Scientist: The surface this nanobody covers combines strands and loops rich in lysine and arginine with a largely hydrophobic patch formed by helices. It belongs to an ASCH domain-containing protein from Bacillota.

The target sequence is MKALNFYSTVYQANLLAAEKRCTIRLGDKRDKYREGDLVWVTYGNRFEPRQKLFTAVIDRVVVKPLGQLTAAELAAEDPNLKSPGELAGFLERIYDRPVSLDETVSAVFFSRVLE

The starting nanobody is EVQLVESGGGVVQPGRSLRLSCAASGFTISSYYMHWVRQAPGKGLEWIGNIDKDGYTRYNPSLKSLVTISRDDSTNTLYLQMNSLRAEDTAIYYCAREDPDDLGYGDVWGGLDYWGKGTLVTVSS

Co-folded model of the target and the binder:
């Protein structure tokens, strides 16, 4: 079973409320995440216990430059994200590397399925 | 296609040892972080430990003295050695892959992106 894992307690609440229904990844991820894939959505720190929240289906994968992400795409990742520049800034801090608006990203959309 | 197949589960007596295997296909296990995770009946997922690309292992501190993770790169197989088994070790045991290079906003360290079906270990007299 393929899984999407998320770290922050804020994301757990957003995932359960269906407010977070997209994960934005660096690079072209169309080979890894494919429409119709069933995935577990999990929550937890890398080296700590994890919680399976639900099963989801990959609805679509949109590949584009980071600066071309729409407000709707950003909000699907995190309702508090307001701009591509804000997302780039977070990614630079998280991964301690430059992230430009020209960098290719994948917006991976998913929806909860009944189990 | 990426697949993980756990094996070696079954019914064992308390105090015995057991080695679980995880056969990987569709990728080279030494190119990823590989993890063991278990789920006891009615409980959440419990992380057991991992092995990184260089062979360095990390363990859940509560299990560190009871388990050993290794891999055989020539057979593309991950192992979990469990010793001094107790009834509370009864669980479904999963192997899982972590891609440390799949970087996302909400997933700082790539997450466990592929899981096996699990193998059941029952510790009972």
């Amino acid at each position: 079973m393929k899984a999407l894992n998320f770290y922050s307690t804020v994301y757990q609440a957003n995932l359960l409320a269906a407010e977070k229904r997209c994960t934005i990844r660096l690079g072209d991820k169309r080979d890894k995440y494919r429409e119709g894939d069933l995935v577990w959505v999990t929550y937890g720190n890398r080296f700590e216990p994890r919680q399976k929240l639900f099963t989801a289906v990959i609805d679509r994968v949109v590949v584009k430059p980071l600066g071309q992400l729409t407000a709707a795409e950003l909000a699907a990742e995190d309702p508090n994200l307001k701009s591509p520049g804000e997302l780039a800034g977070f990614l630079e801090r998280i991964y301690d590397r430059p992230v430009s608006l020209d960098e290719t990203v994948s917006a991976v959309f998913f929806s909860r399925v009944l189990e | 296609e990426v697949q993980l197949v756990e094996s070696g589960g079954g019914v064992v007596q308390p105090g015995r040892s057991l080695r679980l295997s995880c056969a990987a296909s569709g990728f080279t296990i030494s190119s990823y972080y590989m993890h063991w995770v278990r789920q006891a009946p009615g409980k959440g997922l419990e992380w057991i430990g991992n092995i990184d690309k260089d062979g360095y292992t990390r363990y859940n501190p509560s299990l560190k003295s009871l388990v050993t993770i290794s891999r055989d790169d020539s057979t593309n197989t991950l192992y979990l050695q469990m010793n001094s088994l107790r009834a509370e070790d009864t669980a479904i045991y999963y192997c899982a892959r972590e891609d440390p290079d799949d970087l996302g906003y909400g997933d700082v360290w790539g997450g466990l992106d592929y899981w096996g079906k699990g193998t059941l270990v029952t510790v009972s007299s």

Colleague: Every structure and effect we discuss is a computer prediction, with no binding measurement behind it. Substitutions are always in the nanobody, and numbering runs sequentially along each chain, without an antibody scheme.

Scientist: What happens with Asn50 to Ile, Asp101 to Gln and Gly104 to Met together?

Colleague: That mutant is predicted to diminish binding. Originally, Asn50 in CDR2 and Asp101 in CDR3 only graze the target, while the Gly104 backbone hydrogen-bonds to target Tyr95. The mutant has no reliable placement, and no single substitution can be blamed.

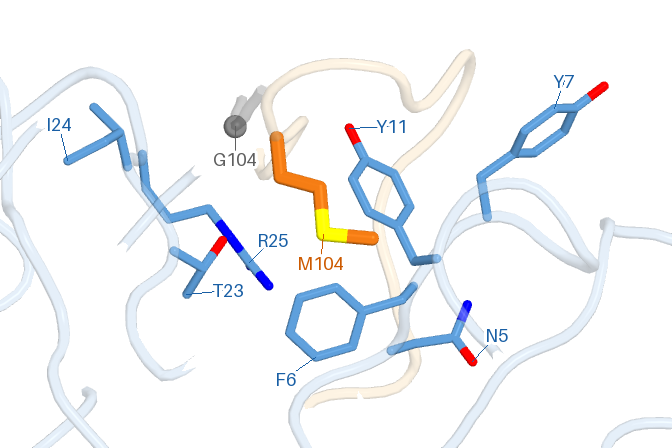
Gly104 to Met near target Tyr7, Ile24 and Arg25, with the old residue gray, the new one orange and the target's residues blue. These views use one predicted model apiece and draw its polar contacts as dashes; the text goes by what most predictions agree on, which may be fewer bonds.

Scientist: And Asp113 to Gln, in CDR3?

Colleague: It is predicted to be damaging. Asp113 makes a salt bridge with target Lys32 and a backbone hydrogen bond with target Ala3. With glutamine the complex becomes uncertain, perhaps because nothing compensates for the lost charge pair.

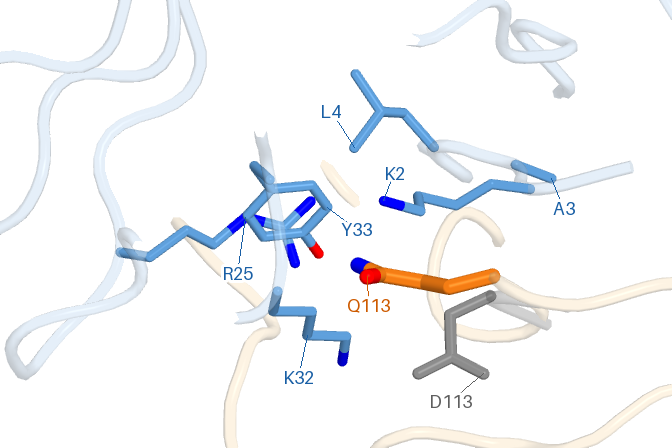
Asp113 to Gln, overlaid on the earlier design's pose, near target Ala3 and Lys32.

Scientist: What about Asp107 to Asn, in the same loop?

Colleague: This is predicted to be tolerated, with little overall change. The salt bridge to target Arg25 and a hydrogen bond to target Tyr95 go, but asparagine still rests against Arg25 and hydrogen-bonds to target Asn5. The exchange seems even, so the starting design remains the incumbent, our best so far.

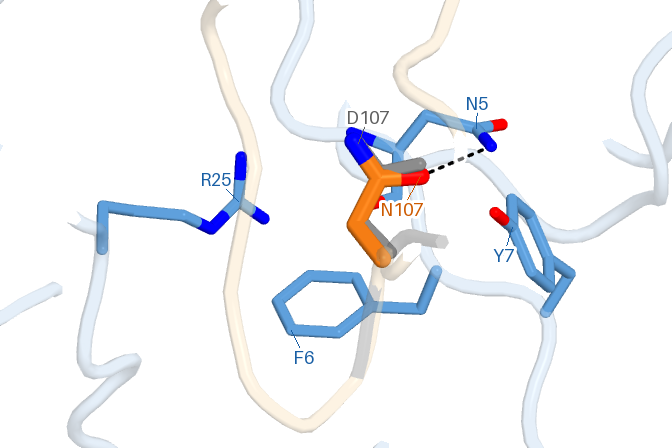
Asp107 to Asn beside target Asn5 and Arg25.

Scientist: How does Leu103 to Lys, also in CDR3, fare?

Colleague: Predicted binding stays about level. Leucine contacts target Leu26 and Tyr95, whereas lysine leaves Leu26 to lie against target Ile94 and Tyr95, hydrogen-bonding with both. Its long hydrocarbon stem probably stands in for leucine. The incumbent is unchanged.

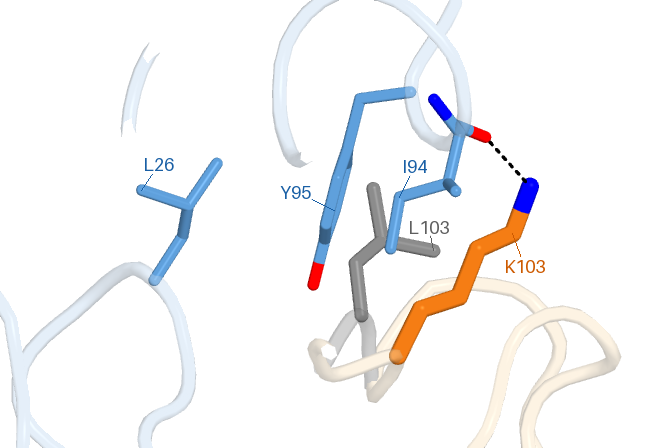
Leu103 to Lys among target Leu26, Ile94 and Tyr95.

Scientist: Suppose Arg58 to Tyr joins Leu103 to Lys and Asp107 to Asn?

Colleague: The trio is predicted to boost binding and becomes the incumbent. Tyr58 in CDR2 touches target Phe47 less than arginine does, Lys103 keeps leucine's contacts, and Asn107 trades its salt bridge for hydrogen bonds to target Asn5 and contact with target Phe6. Two of these substitutions are neutral separately, but Tyr58 is never tried alone, so the credit belongs to the combination.

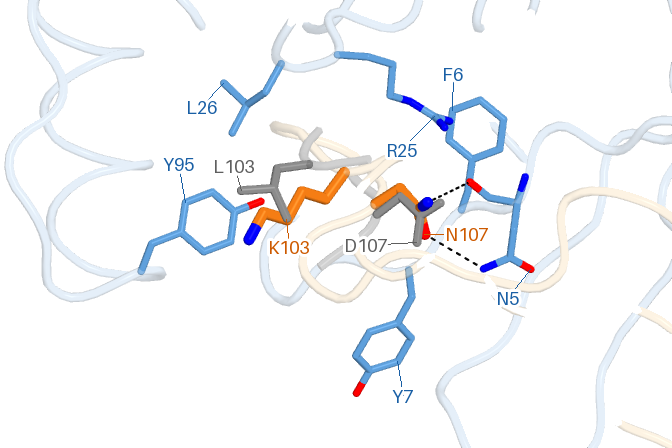
Asp107 to Asn and Leu103 to Lys, with target Asn5, Phe6, Leu26 and Tyr95.

Scientist: On that background, what does Asp113 to Phe do?

Colleague: It is predicted to be advantageous, and is carried forward. The salt bridge to target Lys32 disappears, but the ring spreads across target Lys2, Ala3, Lys32 and Tyr33, with the backbone bond intact. Broad packing apparently more than repays the lost charge, as glutamine presumably cannot. Even lysines offer a greasy surface along their stems.

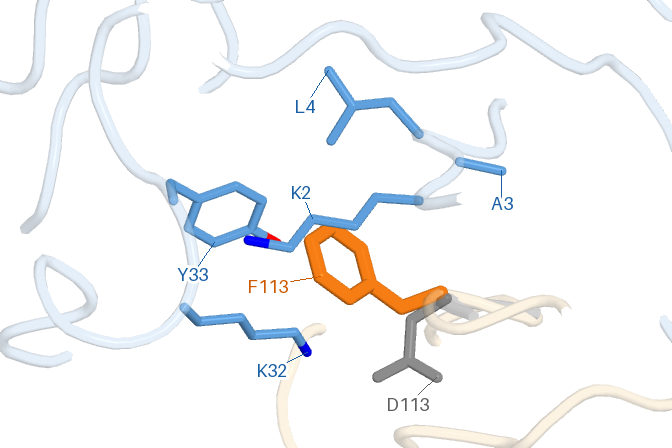
Asp113 to Phe amid target Lys2, Ala3, Lys32 and Tyr33.

Scientist: And Glu98 to Ala, near the start of CDR3?

Colleague: That is predicted to diminish binding sharply. Glu98 lies against target Arg46 and forms a salt bridge with it. Alanine has neither the reach nor the charge, which may be why no dependable complex emerges.

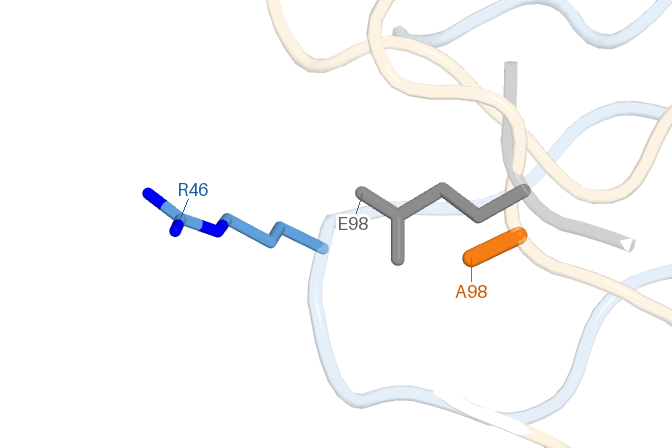
Glu98 to Ala beside target Arg46.

Scientist: What follows from Phe113 to Ala?

Colleague: The substitution is predicted to be damaging. The backbone bond to target Ala3 survives, but all the ring's packing vanishes, supporting the idea that the side chain itself matters. Phe113 stays.

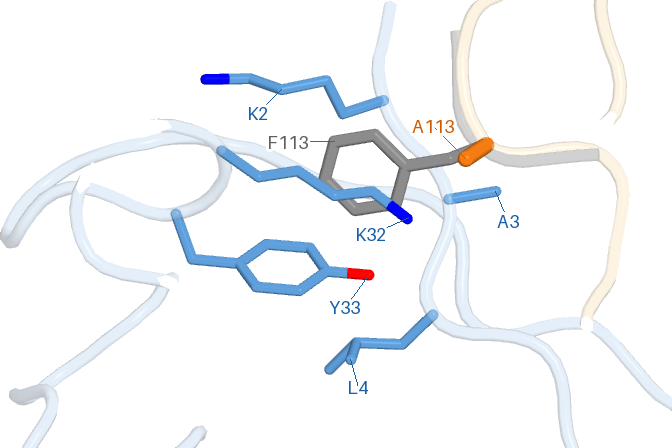
Phe113 to Ala with target Lys2, Ala3, Lys32 and Tyr33.

Scientist: How about Asp99 to Glu, in CDR3?

Colleague: It is predicted to boost binding greatly, giving a new incumbent. Both acids touch target Lys32 and form a salt bridge with it, so the local contacts don't explain the gain. Elsewhere, binder Lys103 gains a hydrogen bond to the backbone of target Ile94, and binder Val108 meets target Phe90. The extra methylene may let the loop settle better.

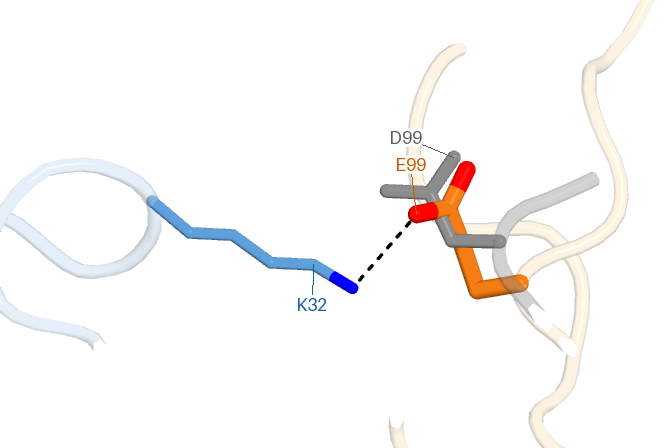
Asp99 to Glu next to target Lys32.

Scientist: And Asn107 to Tyr?

Colleague: This is predicted to be severely damaging. Tyrosine keeps the hydrogen bond to the backbone of target Asn5 and adds packing there and on target Tyr7. However, binder Asp101, Asp102 and Lys103 each lose a polar contact, suggesting that the ring displaces the surrounding loop.

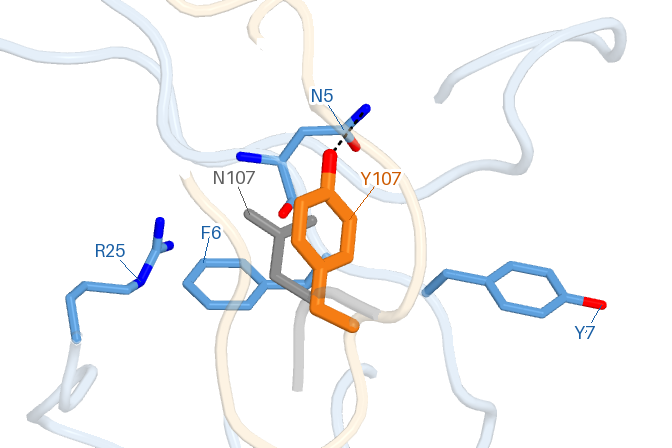
Asn107 to Tyr near target Asn5 and Tyr7.

Scientist: What of Tyr105 to Asn, Gly106 to Leu and Trp109 to Asp, all in CDR3?

Colleague: Together they are predicted to diminish binding greatly. In the incumbent, Tyr105 nestles into the target's helical patch, Gly106 pairs backbones with target Tyr7, and Trp109 lies against target Asn45, Arg46 and Arg50. The mutant cannot be placed with confidence. Losing two aromatic rings is a plausible cause, though the three effects are inseparable.

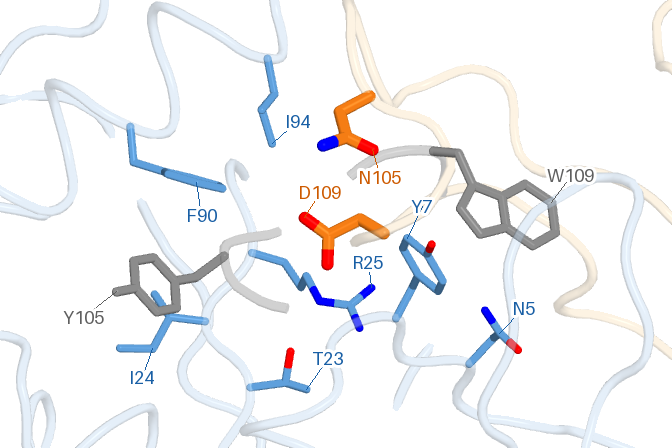
Trp109 to Asp and Tyr105 to Asn, overlaid on the earlier design's pose, with target Tyr7, Arg25 and Phe90.

Scientist: And Glu99 to Asp with Gly104 to Tyr and Phe113 to Ala?

Colleague: That set is predicted to be highly damaging, leaving no convincing complex. It shortens the acid facing target Lys32 and removes the ring at 113, both unfavorable in single comparisons. Gly104 only skims the target, and whether tyrosine there adds harm is unresolved.

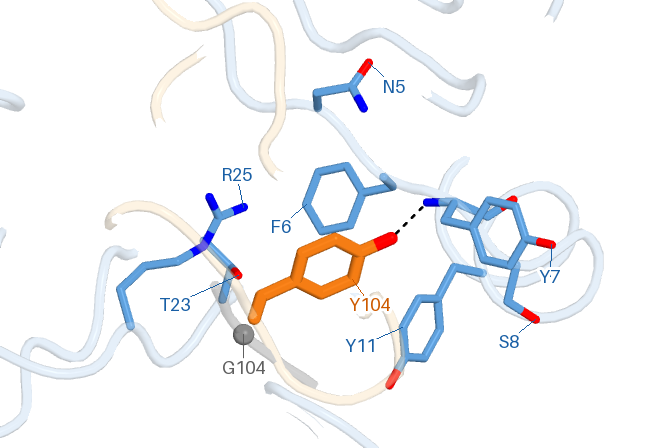
Gly104 to Tyr near target Phe6, Tyr7 and Tyr11.

Scientist: What does Lys103 to Trp give?

Colleague: A large drop in predicted binding. Tryptophan abandons target Ile94 for target Leu26 while still touching target Tyr95, and binder Asp102 loses its salt bridge to target Lys29. Leucine makes similar contacts at 103 without penalty, so the trouble may be bulk disturbing the neighbors.

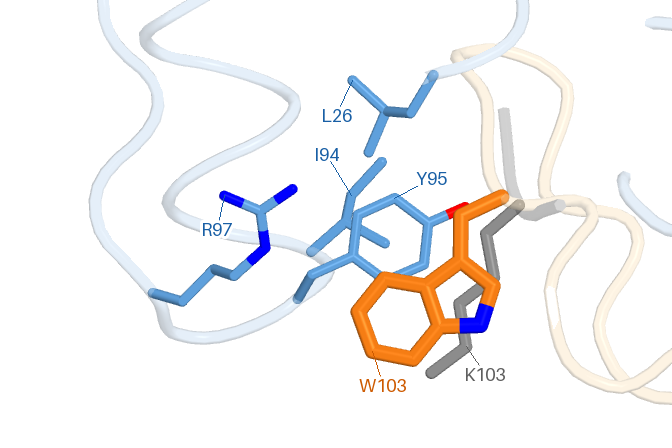
Lys103 to Trp among target Leu26, Ile94 and Tyr95.

Scientist: And Gly106 to Glu?

Colleague: It is predicted to diminish binding steeply. Glutamate gains salt bridges to target Lys20 and Arg25, but loses glycine's backbone bond to target Tyr7 and approaches the like charge of target Glu77. Repulsion and a rearranged loop could outweigh the new pairs.

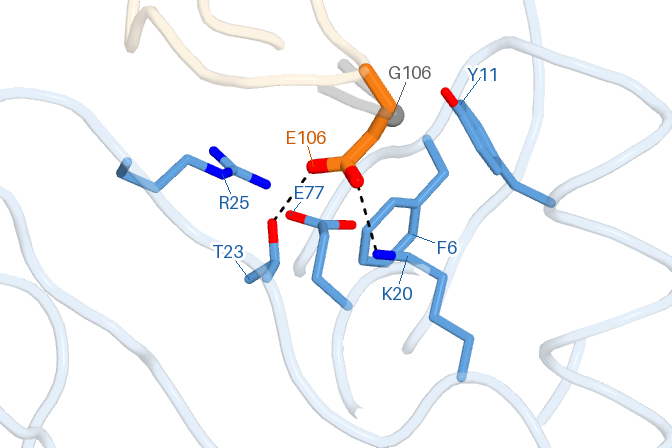
Gly106 to Glu with target Lys20, Arg25 and Glu77.

Scientist: In CDR1, what about His35 to Gln?

Colleague: The mutant is predicted to be very damaging, with no trustworthy arrangement on the target. His35 only brushes target Arg46, so direct contacts don't account for this. It might support the nanobody's own loops.

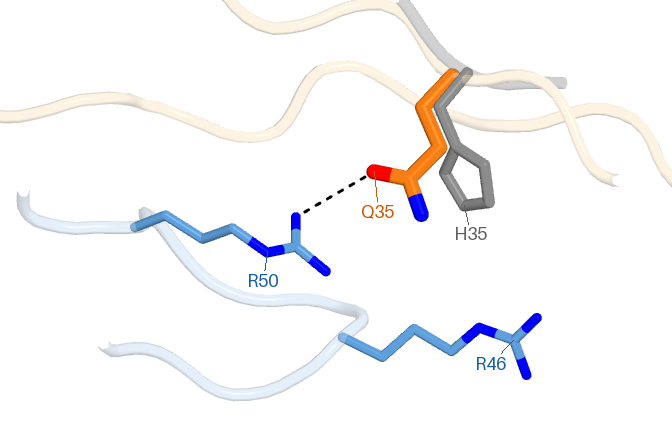
His35 to Gln near target Arg46 and Arg50.

Scientist: How does Lys103 to Asp do?

Colleague: It is predicted to diminish binding heavily. Lysine lies along target Ile94 and Tyr95, whereas the aspartate mutant finds no clear fit. A short acid probably suits that hydrophobic surface poorly, and it adds negative charge beside binder Asp101 and Asp102.

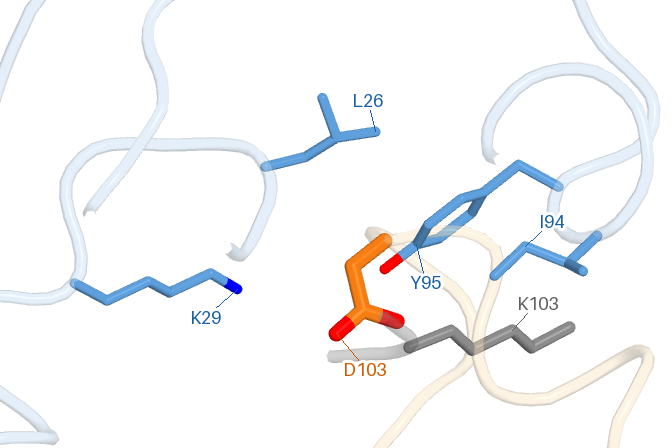
Lys103 to Asp, overlaid on the earlier design's pose, near target Ile94 and Tyr95.

Scientist: And Tyr58 to Ala, Gly106 to Leu and Gly111 to Asp?

Colleague: The combination is predicted to be strongly damaging. Ala58 lets go of target Phe47, and Leu106 swaps the backbone bond with target Tyr7 for contact with target Tyr11. Asp111 gains a salt bridge to target Arg25, where glycine hardly meets the target. This fits a need for glycine at 106 without isolating it.

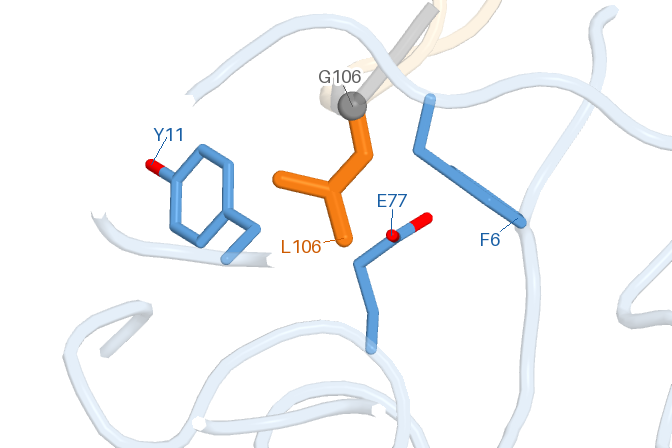
Gly106 to Leu beside target Phe6, Tyr11 and Glu77.

Scientist: What about Tyr105 to Leu?

Colleague: That is predicted to diminish binding. Leucine retains contact with target Tyr11, Glu77, Leu81, Leu87 and Phe90, but loses the packing and hydrogen bond with target Asp78. The pocket seems to prefer a ring with a polar tip.

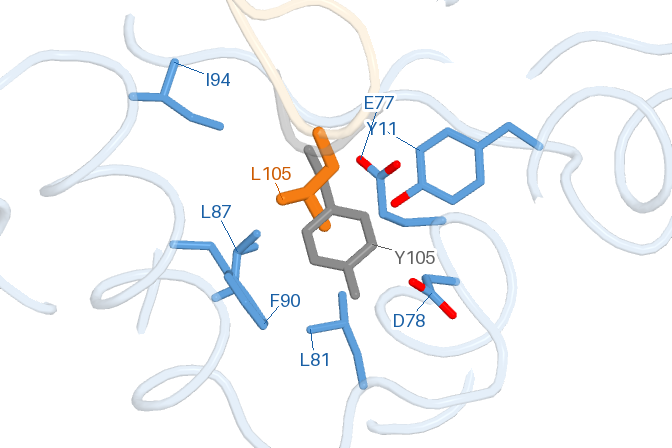
Tyr105 to Leu among target Tyr11, Asp78, Leu81 and Phe90.

Scientist: And Glu99 to Gln?

Colleague: It is predicted to be severely damaging. Glutamine still touches target Lys32 but cannot form the salt bridge, and a new one from binder Asp101 to that lysine evidently fails to compensate. Taken with aspartate, this suggests that position 99 needs both length and charge.

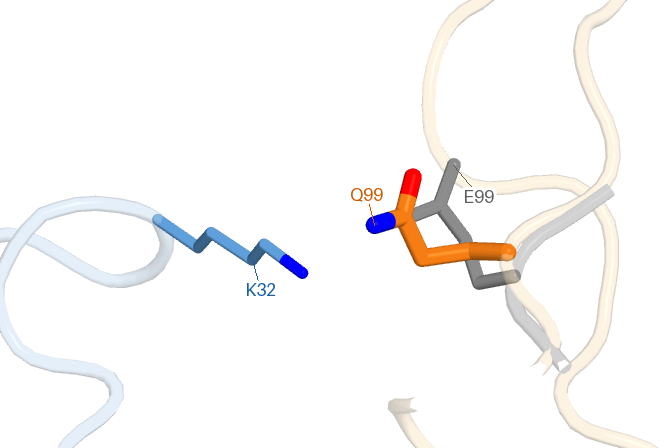
Glu99 to Gln next to target Lys32.

Scientist: Which design comes out best overall?

Colleague: The incumbent carrying Tyr58, Glu99, Lys103, Asn107 and Phe113. It is predicted to bind far better than the start, with a confidently modelled interface.

Its sequence is EVQLVESGGGVVQPGRSLRLSCAASGFTISSYYMHWVRQAPGKGLEWIGNIDKDGYTYYNPSLKSLVTISRDDSTNTLYLQMNSLRAEDTAIYYCAREEPDDKGYGNVWGGLFYWGKGTLVTVSS

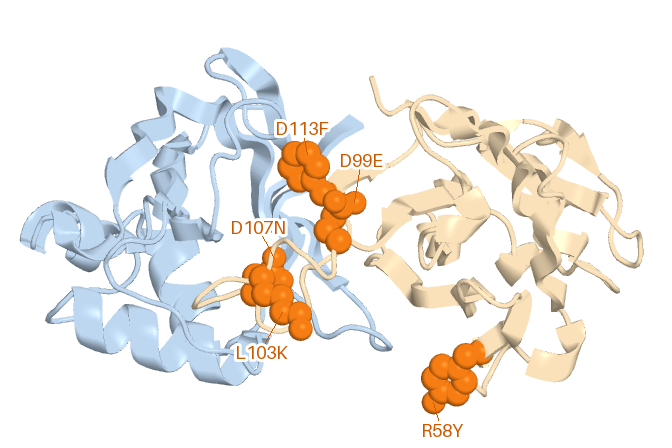
The whole final complex, with the target pale blue, the binder pale orange and side chains that differ from the start as orange spheres.

Scientist: So what does this target want from a binder?

Colleague: The predictions favor a CDR3 whose acids meet the target's basic residues: Glu98 at Arg46, Glu99 at Lys32, and Asp102, never varied, at Arg25, Lys29 and Lys32. They also favor aromatic rings, with binder Tyr105 in the helical pocket and Phe113 against the target's first strand. Framework Leu45 and Trp115 add packing and backbone bonds, though neither is tested.

Elsewhere in the binder, the predictions favor lysine or leucine at 103 and asparagine or aspartate at 107, with the lysine and asparagine doing best alongside Tyr58. They support keeping Gly106 and His35. They disfavor neutralizing Glu98 or Glu99, putting a large ring at 103 or 107, and placing an acid at 103. An added contact appears to help only when the rest of the loop keeps its fit.